Mutating a minibinder against the PpiC domain of SurA

The binder covers a surface of helix and loops on the PpiC domain of the chaperone SurA from Xanthomonas oryzae pv. oryzae, where hydrophobic side chains lie among charged ones, mostly acidic.

Target sequence: GSKYHLAHILIGLPEGATAEQIATGQKKVDGVKALIDKGELDFPAAAVRYSDSPNALEGGDLGWRSLDEIPNAFAQLIRDMKPGQVAGPLRGPSGFQLLKLME

Starting minibinder, 89 residues: MGPEDKRVDNEDVRELVKISREQKKRGYTPEVLRRMERLIRRLRRDKRDHPLLDAALYEKLIEYVENHVAYGKTGDEKYKRRVEEIASQ

Predicted starting complex, target first:
Amino acid sequence: GSKYHLAHILIGLPEGATAEQIATGQKKVDGVKALIDKGELDFPAAAVRYSDSPNALEGGDLGWRSLDEIPNAFAQLIRDMKPGQVAGPLRGPSGFQLLKLME
Amino acid sequence: MGPEDKRVDNEDVRELVKISREQKKRGYTPEVLRRMERLIRRLRRDKRDHPLLDAALYEKLIEYVENHVAYGKTGDEKYKRRVEEIASQ
């Protein structure tokens, strides 16, 4: 299958997050998305500043991935994304994610 | 989010990411090490000269790149472990 160069930002939620923790996380990821969409903060800078993922200091870089390596819900989304597009917020088991198709 | 949301410089991060990709692709060549050392100096300057930047974040970035350089020059695994610890903070 095709390979996609991806990056992400994770706004983490704990296992068993309360409704208040979920609402707080949603507000945070919405704010980060807004900064990116307005051009006030580049995606890699937003990852360095806000991401809870181990790849935060690499700008959220996930490298090149085939769709088989990615959760099915994200794989369907990636097929329709254009290079440079940022999608999300997406809710997953670890919290909220923003996803960028690099190329 | 407000004006404080710009607490990291986009160009500093672009350089960090570019160097990180080169290091992964080519290893710790002399050119990669020189670029990392220049980035450390740039991060220190920006931290010093731009009070709206997040000083704690900049200390984290500086330490991160310093440990990459130390690992690249010495091969001592303690520096690689420190890089991984910082990335997980």

All structures and binding outcomes here are computed rather than measured. Each candidate adds one mutation to the current lead, initially the starting design, and is compared with it.

1. Does K24M make this a weaker binder? Yes, it is predicted to be weaker. Binder Lys24, in helix 1, forms a salt bridge with target Glu58, whereas uncharged methionine finds no lasting partner. Hydrogen bonds also shift elsewhere, but the missing charge pair is a likely cause. Lysine stays.

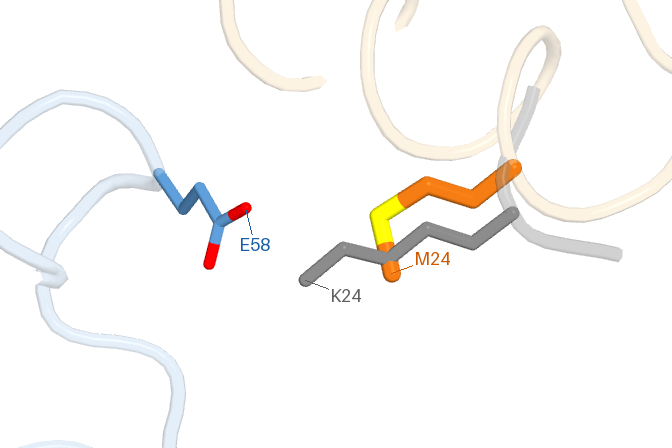
K24M beside target Glu58, with the old side chain gray, the new one orange and target residues blue. Each close-up shows one of several predicted models, with close polar atoms joined by dashes; the description keeps to bonds found in a majority of the models.

2. Is V8F a gain or a loss for binding? A predicted loss. Binder Val8, in helix 1, rests against target Ala45, while phenylalanine makes no consistent contact. Binder Asn10 also lets go of target Asp42, suggesting that the larger side chain disturbs how this stretch sits. Valine is retained.

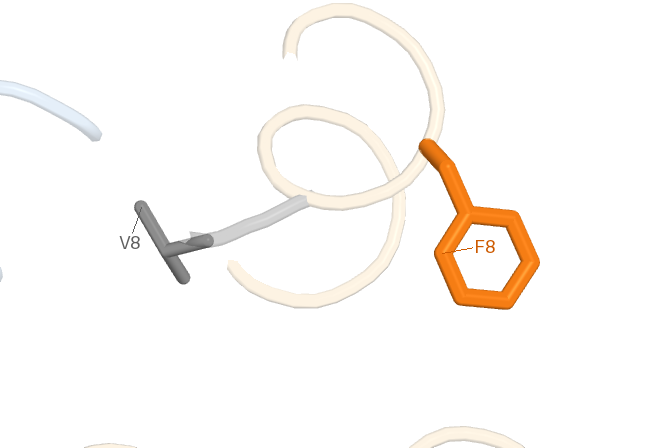
V8F, with the old binder overlaid on the new pose and no target residue near enough to draw.

3. What verdict describes the predicted effect of S20N on binding? None. Binder Ser20, in helix 1, only grazes target Glu58. Asparagine adds a hydrogen bond to the backbone of target Leu57, which may merely replace one with water. The current lead is unchanged.

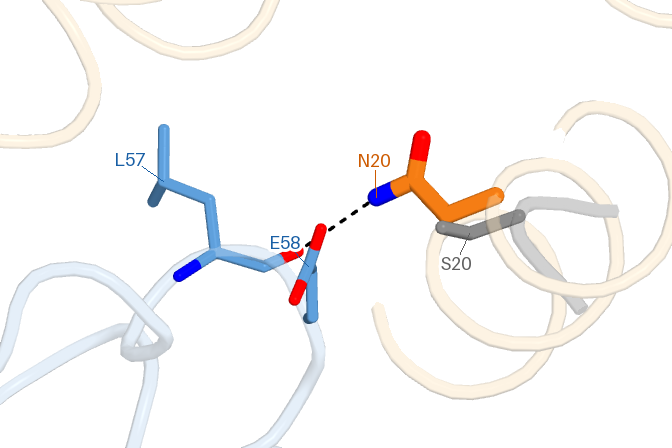
S20N with target Leu57 and Glu58.

4. Suppose K6R is swapped in: is that an upgrade? No, the prediction is more of a wash. Binder Lys6, in helix 1, has no regular partner in the current lead, and arginine only brushes the similarly positive target Arg49. The mutation is set aside.

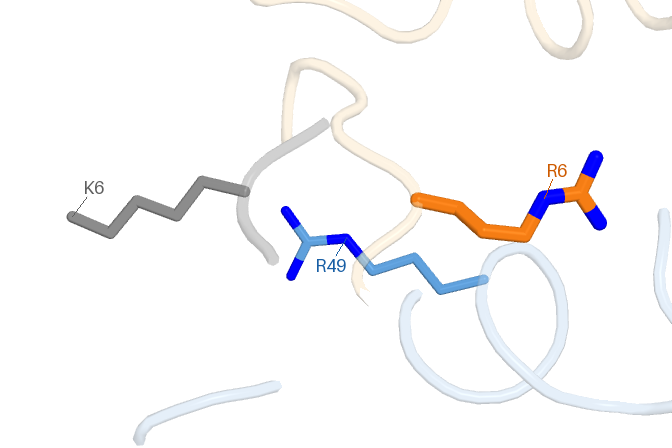
K6R near target Arg49, with the old binder overlaid on the new pose.

5. Does R21M weaken the binder? No, predicted binding is about the same. Binder Arg21, in helix 1, pairs with target Asp61, while methionine just skims that residue and target His5. Binder Asp5 also loses its hydrogen bond to target Tyr50. Neither that bond nor the salt bridge seems essential, though arginine remains.

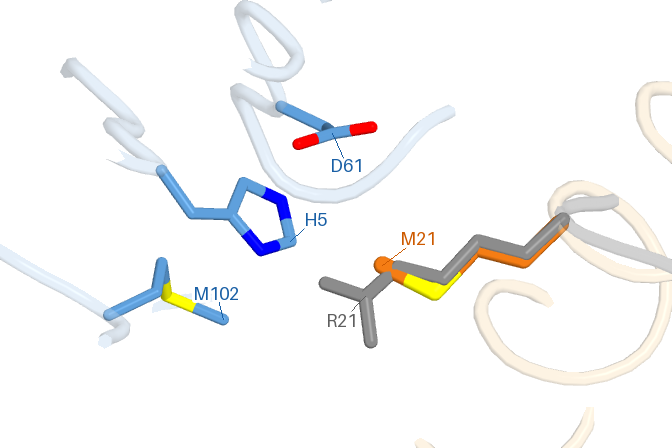
R21M with target His5, Asp61 and Met102.

6. Would V8M count as a gain or a loss? A loss, as modelled. Methionine lies against target Val48 instead of Ala45, and binder Leu61 gains contact with target Leu57, but binder Asn10 loses its hydrogen bond to the backbone of target Asp42. As with phenylalanine, extra size seems to unsettle the neighborhood, so valine stays.

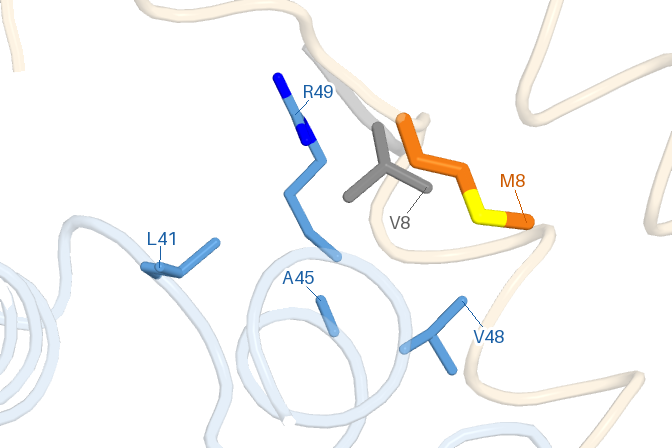
V8M with target Leu41, Ala45, Val48 and Arg49.

7. What is the computed consequence of V17Q? Decline. Binder Val17, in helix 1, lightly meets target Pro44, Glu58 and Gly59. Glutamine fits more closely against Pro44 and Gly59 and hydrogen-bonds to the Glu58 backbone, while other contacts rearrange. Partly burying a polar amide may cost more than these additions repay. The candidate is dropped.

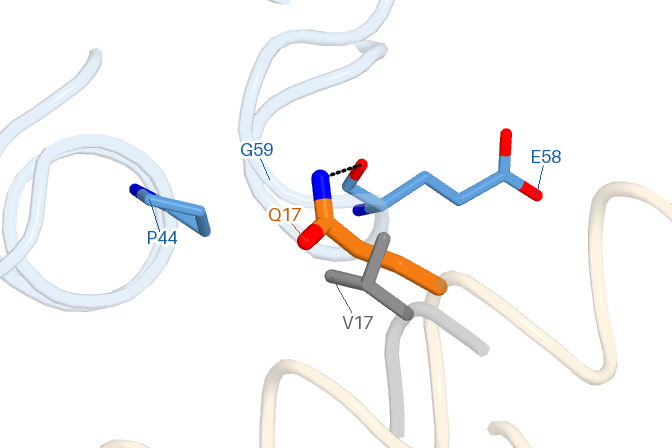
V17Q with target Pro44, Glu58 and Gly59.

8. Would swapping in I86F be an upgrade? No, it is a large predicted downgrade. Binder position 86, in helix 4, scarcely reaches target Leu57 with either side chain, so the contacts do not explain the result. The ring might crowd the binder's own fold. Isoleucine is kept.

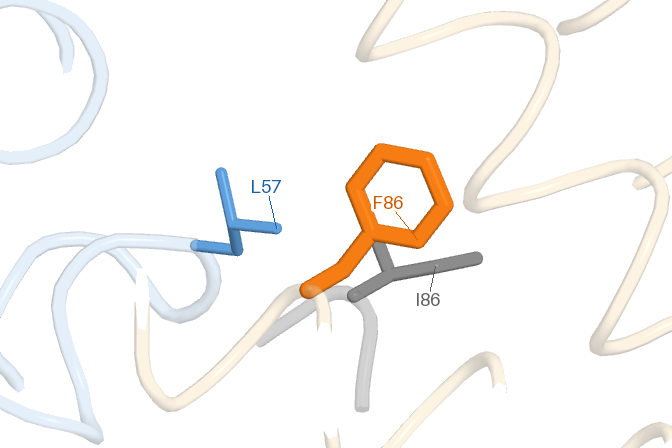
I86F near target Leu57.

9. Does Y64W make the binder weaker? No, it is predicted to be stronger. Binder Tyr64, in helix 3, leans on target Leu57. Tryptophan keeps that contact and extends to target Glu58, so its broader ring plausibly covers this loop better. Y64W joins the current lead.

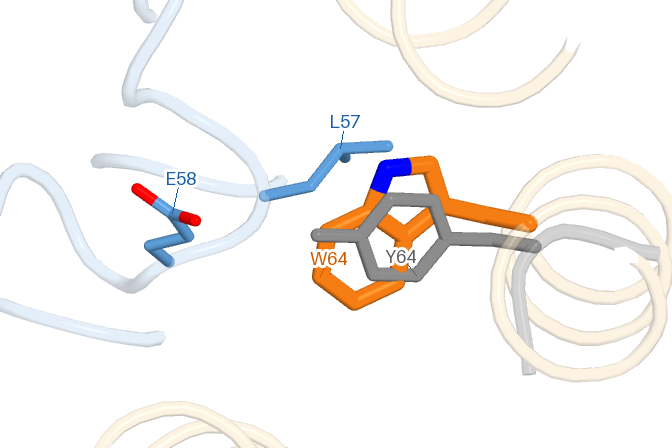
Y64W with target Leu57 and Glu58.

10. Is L61I a gain or a loss? Seemingly neither, by prediction. Binder Leu61, in helix 3, sits against target Val48, while isoleucine makes only glancing contact with target Val48 and Leu57. Other contacts shift or vanish, including a salt bridge from binder Asp54 to target Arg49. A similar hydrophobic side chain appears tolerable, but leucine stays.

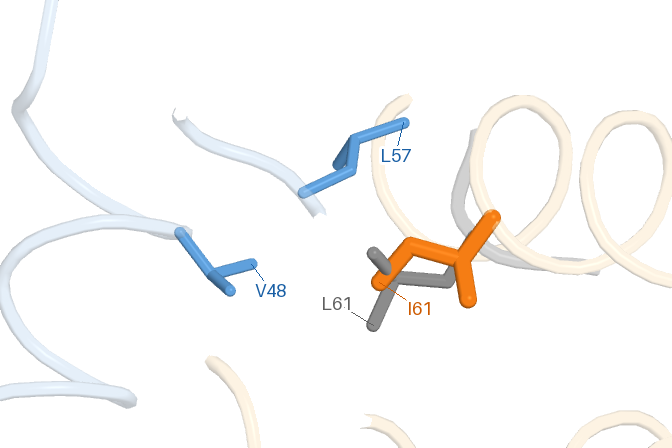
L61I with target Val48 and Leu57.

11. Which word sums up the prediction for I86F with binder Trp64 present? Decline, and a steep one. Both side chains again only graze target Leu57, leaving the result unexplained by contacts. The repeat is consistent with a poor fit inside the binder, and the mutation is discarded.

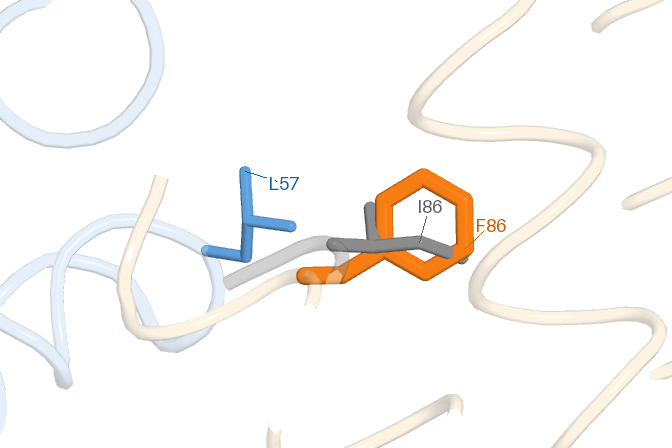
I86F beside target Leu57.

12. Suppose R14K is introduced: does binding improve? No, it is modelled as a wash. Binder Arg14, in helix 1, forms a salt bridge with target Asp42, which the shorter lysine hardly reaches. A nearby positive charge may suffice, or the bridge may contribute little. Arginine remains.

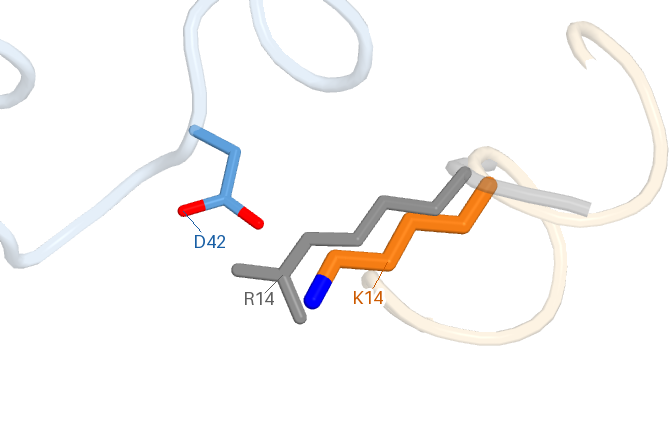
R14K with target Asp42.

13. Does D9F weaken binding? No, predicted binding is far stronger. Binder Asp9, in helix 1, has no persistent target contact, whereas phenylalanine nestles against target Leu41, Ala45, Val48 and Arg49. Covering this largely hydrophobic patch probably drives the gain. Binder Lys6 also meets target Leu41, and binder Asn10 hydrogen-bonds to the backbone of target Glu40, although binder Val8 leaves target Ala45. D9F is carried forward with Y64W.

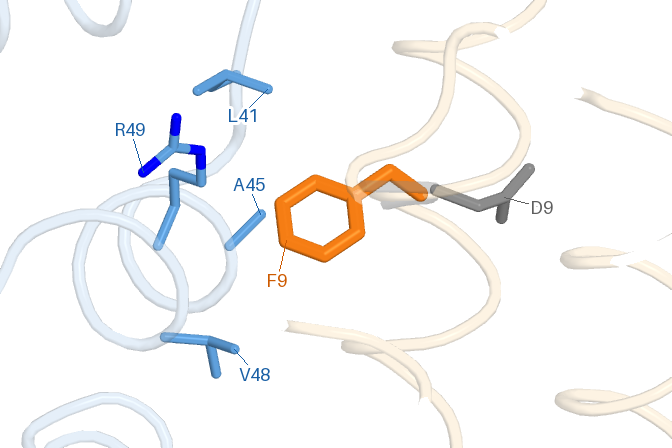
D9F with target Leu41, Ala45, Val48 and Arg49.

14. Does L57F bring a gain or a loss? A large predicted loss. The binder's own Leu57, in helix 3, contacts target Val48 and Arg49, as does phenylalanine. Despite new contacts at target Glu58, binder Phe9 loses target Val48, binder Lys6 loses target Leu41, and binder Lys60 loses target Leu57. The ring may wedge its neighbors away from the surface. Leucine is retained.

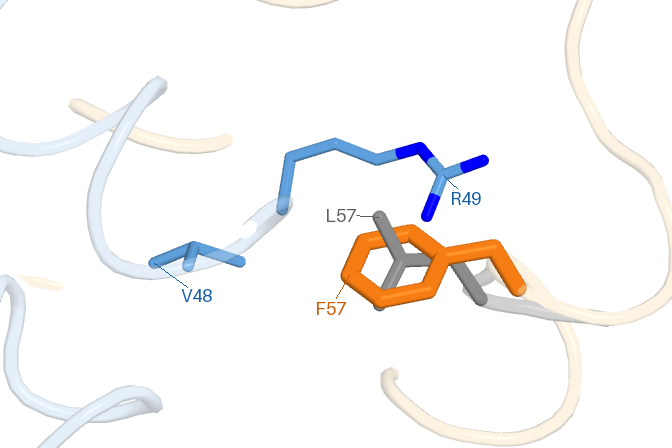
Binder mutation L57F with target Val48 and Arg49.

15. What is the modelled result of N10H? Decline. Binder Asn10, in helix 1, hydrogen-bonds to the backbone at target Glu40 and Asp42. Histidine still lies against target Leu41 and Asp42 but keeps only the Asp42 bond, and binder Lys6 parts from target Glu40 and Leu41. The compact amide seems to suit this loop better, and it stays.

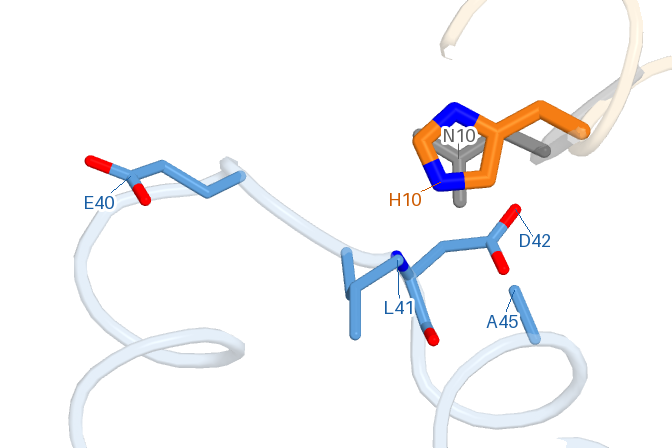
N10H with target Glu40, Leu41, Asp42 and Ala45.

16. If K6F is swapped in, is that an upgrade? No, binding is expected to be much the same. Binder Lys6 now lies along target Glu40 and Leu41 and forms a salt bridge with Glu40. Phenylalanine touches both without the bridge, perhaps compensating through nonpolar contact. The current lead stands.

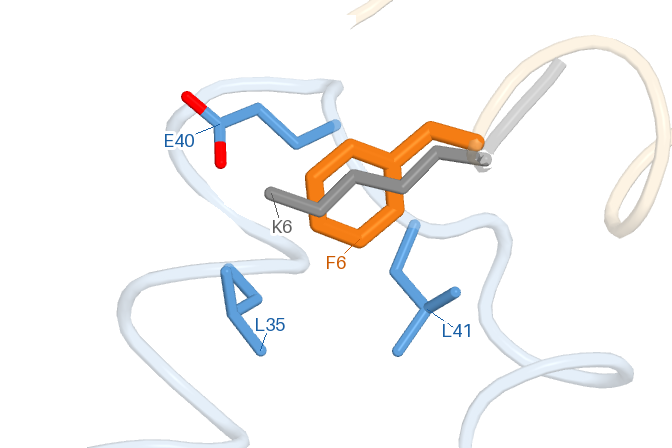
K6F with target Leu35, Glu40 and Leu41.

The best design overall carries D9F and Y64W. It is predicted to bind far better than the starting design, and its interface is modelled with confidence.

Final sequence: MGPEDKRVFNEDVRELVKISREQKKRGYTPEVLRRMERLIRRLRRDKRDHPLLDAALYEKLIEWVENHVAYGKTGDEKYKRRVEEIASQ

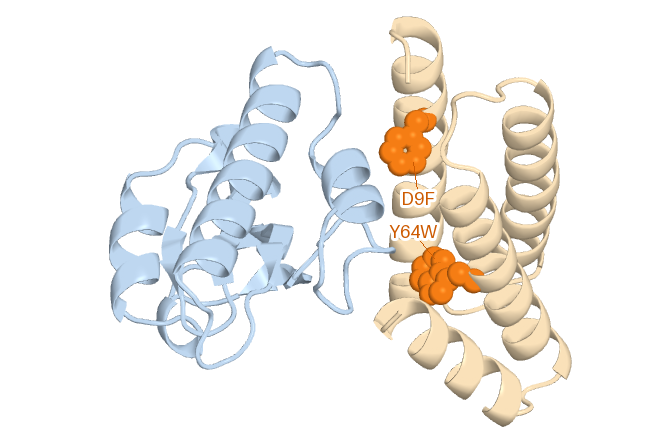
The final complex, with the target pale blue, the binder pale orange and the D9F and Y64W side chains as orange spheres.

The predictions favor a binder that covers two neighboring areas with aromatic side chains: Phe9 over target Leu41, Ala45, Val48 and Arg49, and Trp64 over target Leu57 and Glu58. Binder Val13, Leu57 and Leu61 add aliphatic contacts around target Val48, with isoleucine tolerated at position 61. Among polar contacts, they favor binder Asn10 against the backbone of target Glu40 and Asp42, and a positive Lys24 opposite target Glu58. The salt bridges from binder positions 6, 14 and 21 each appear replaceable.

The same predictions argue against larger side chains at binder position 8, glutamine in place of Val17, and phenylalanine at binder positions 57 or 86. Added bulk seems to pay where it covers open target surface, and to cost where it displaces contacts that already fit.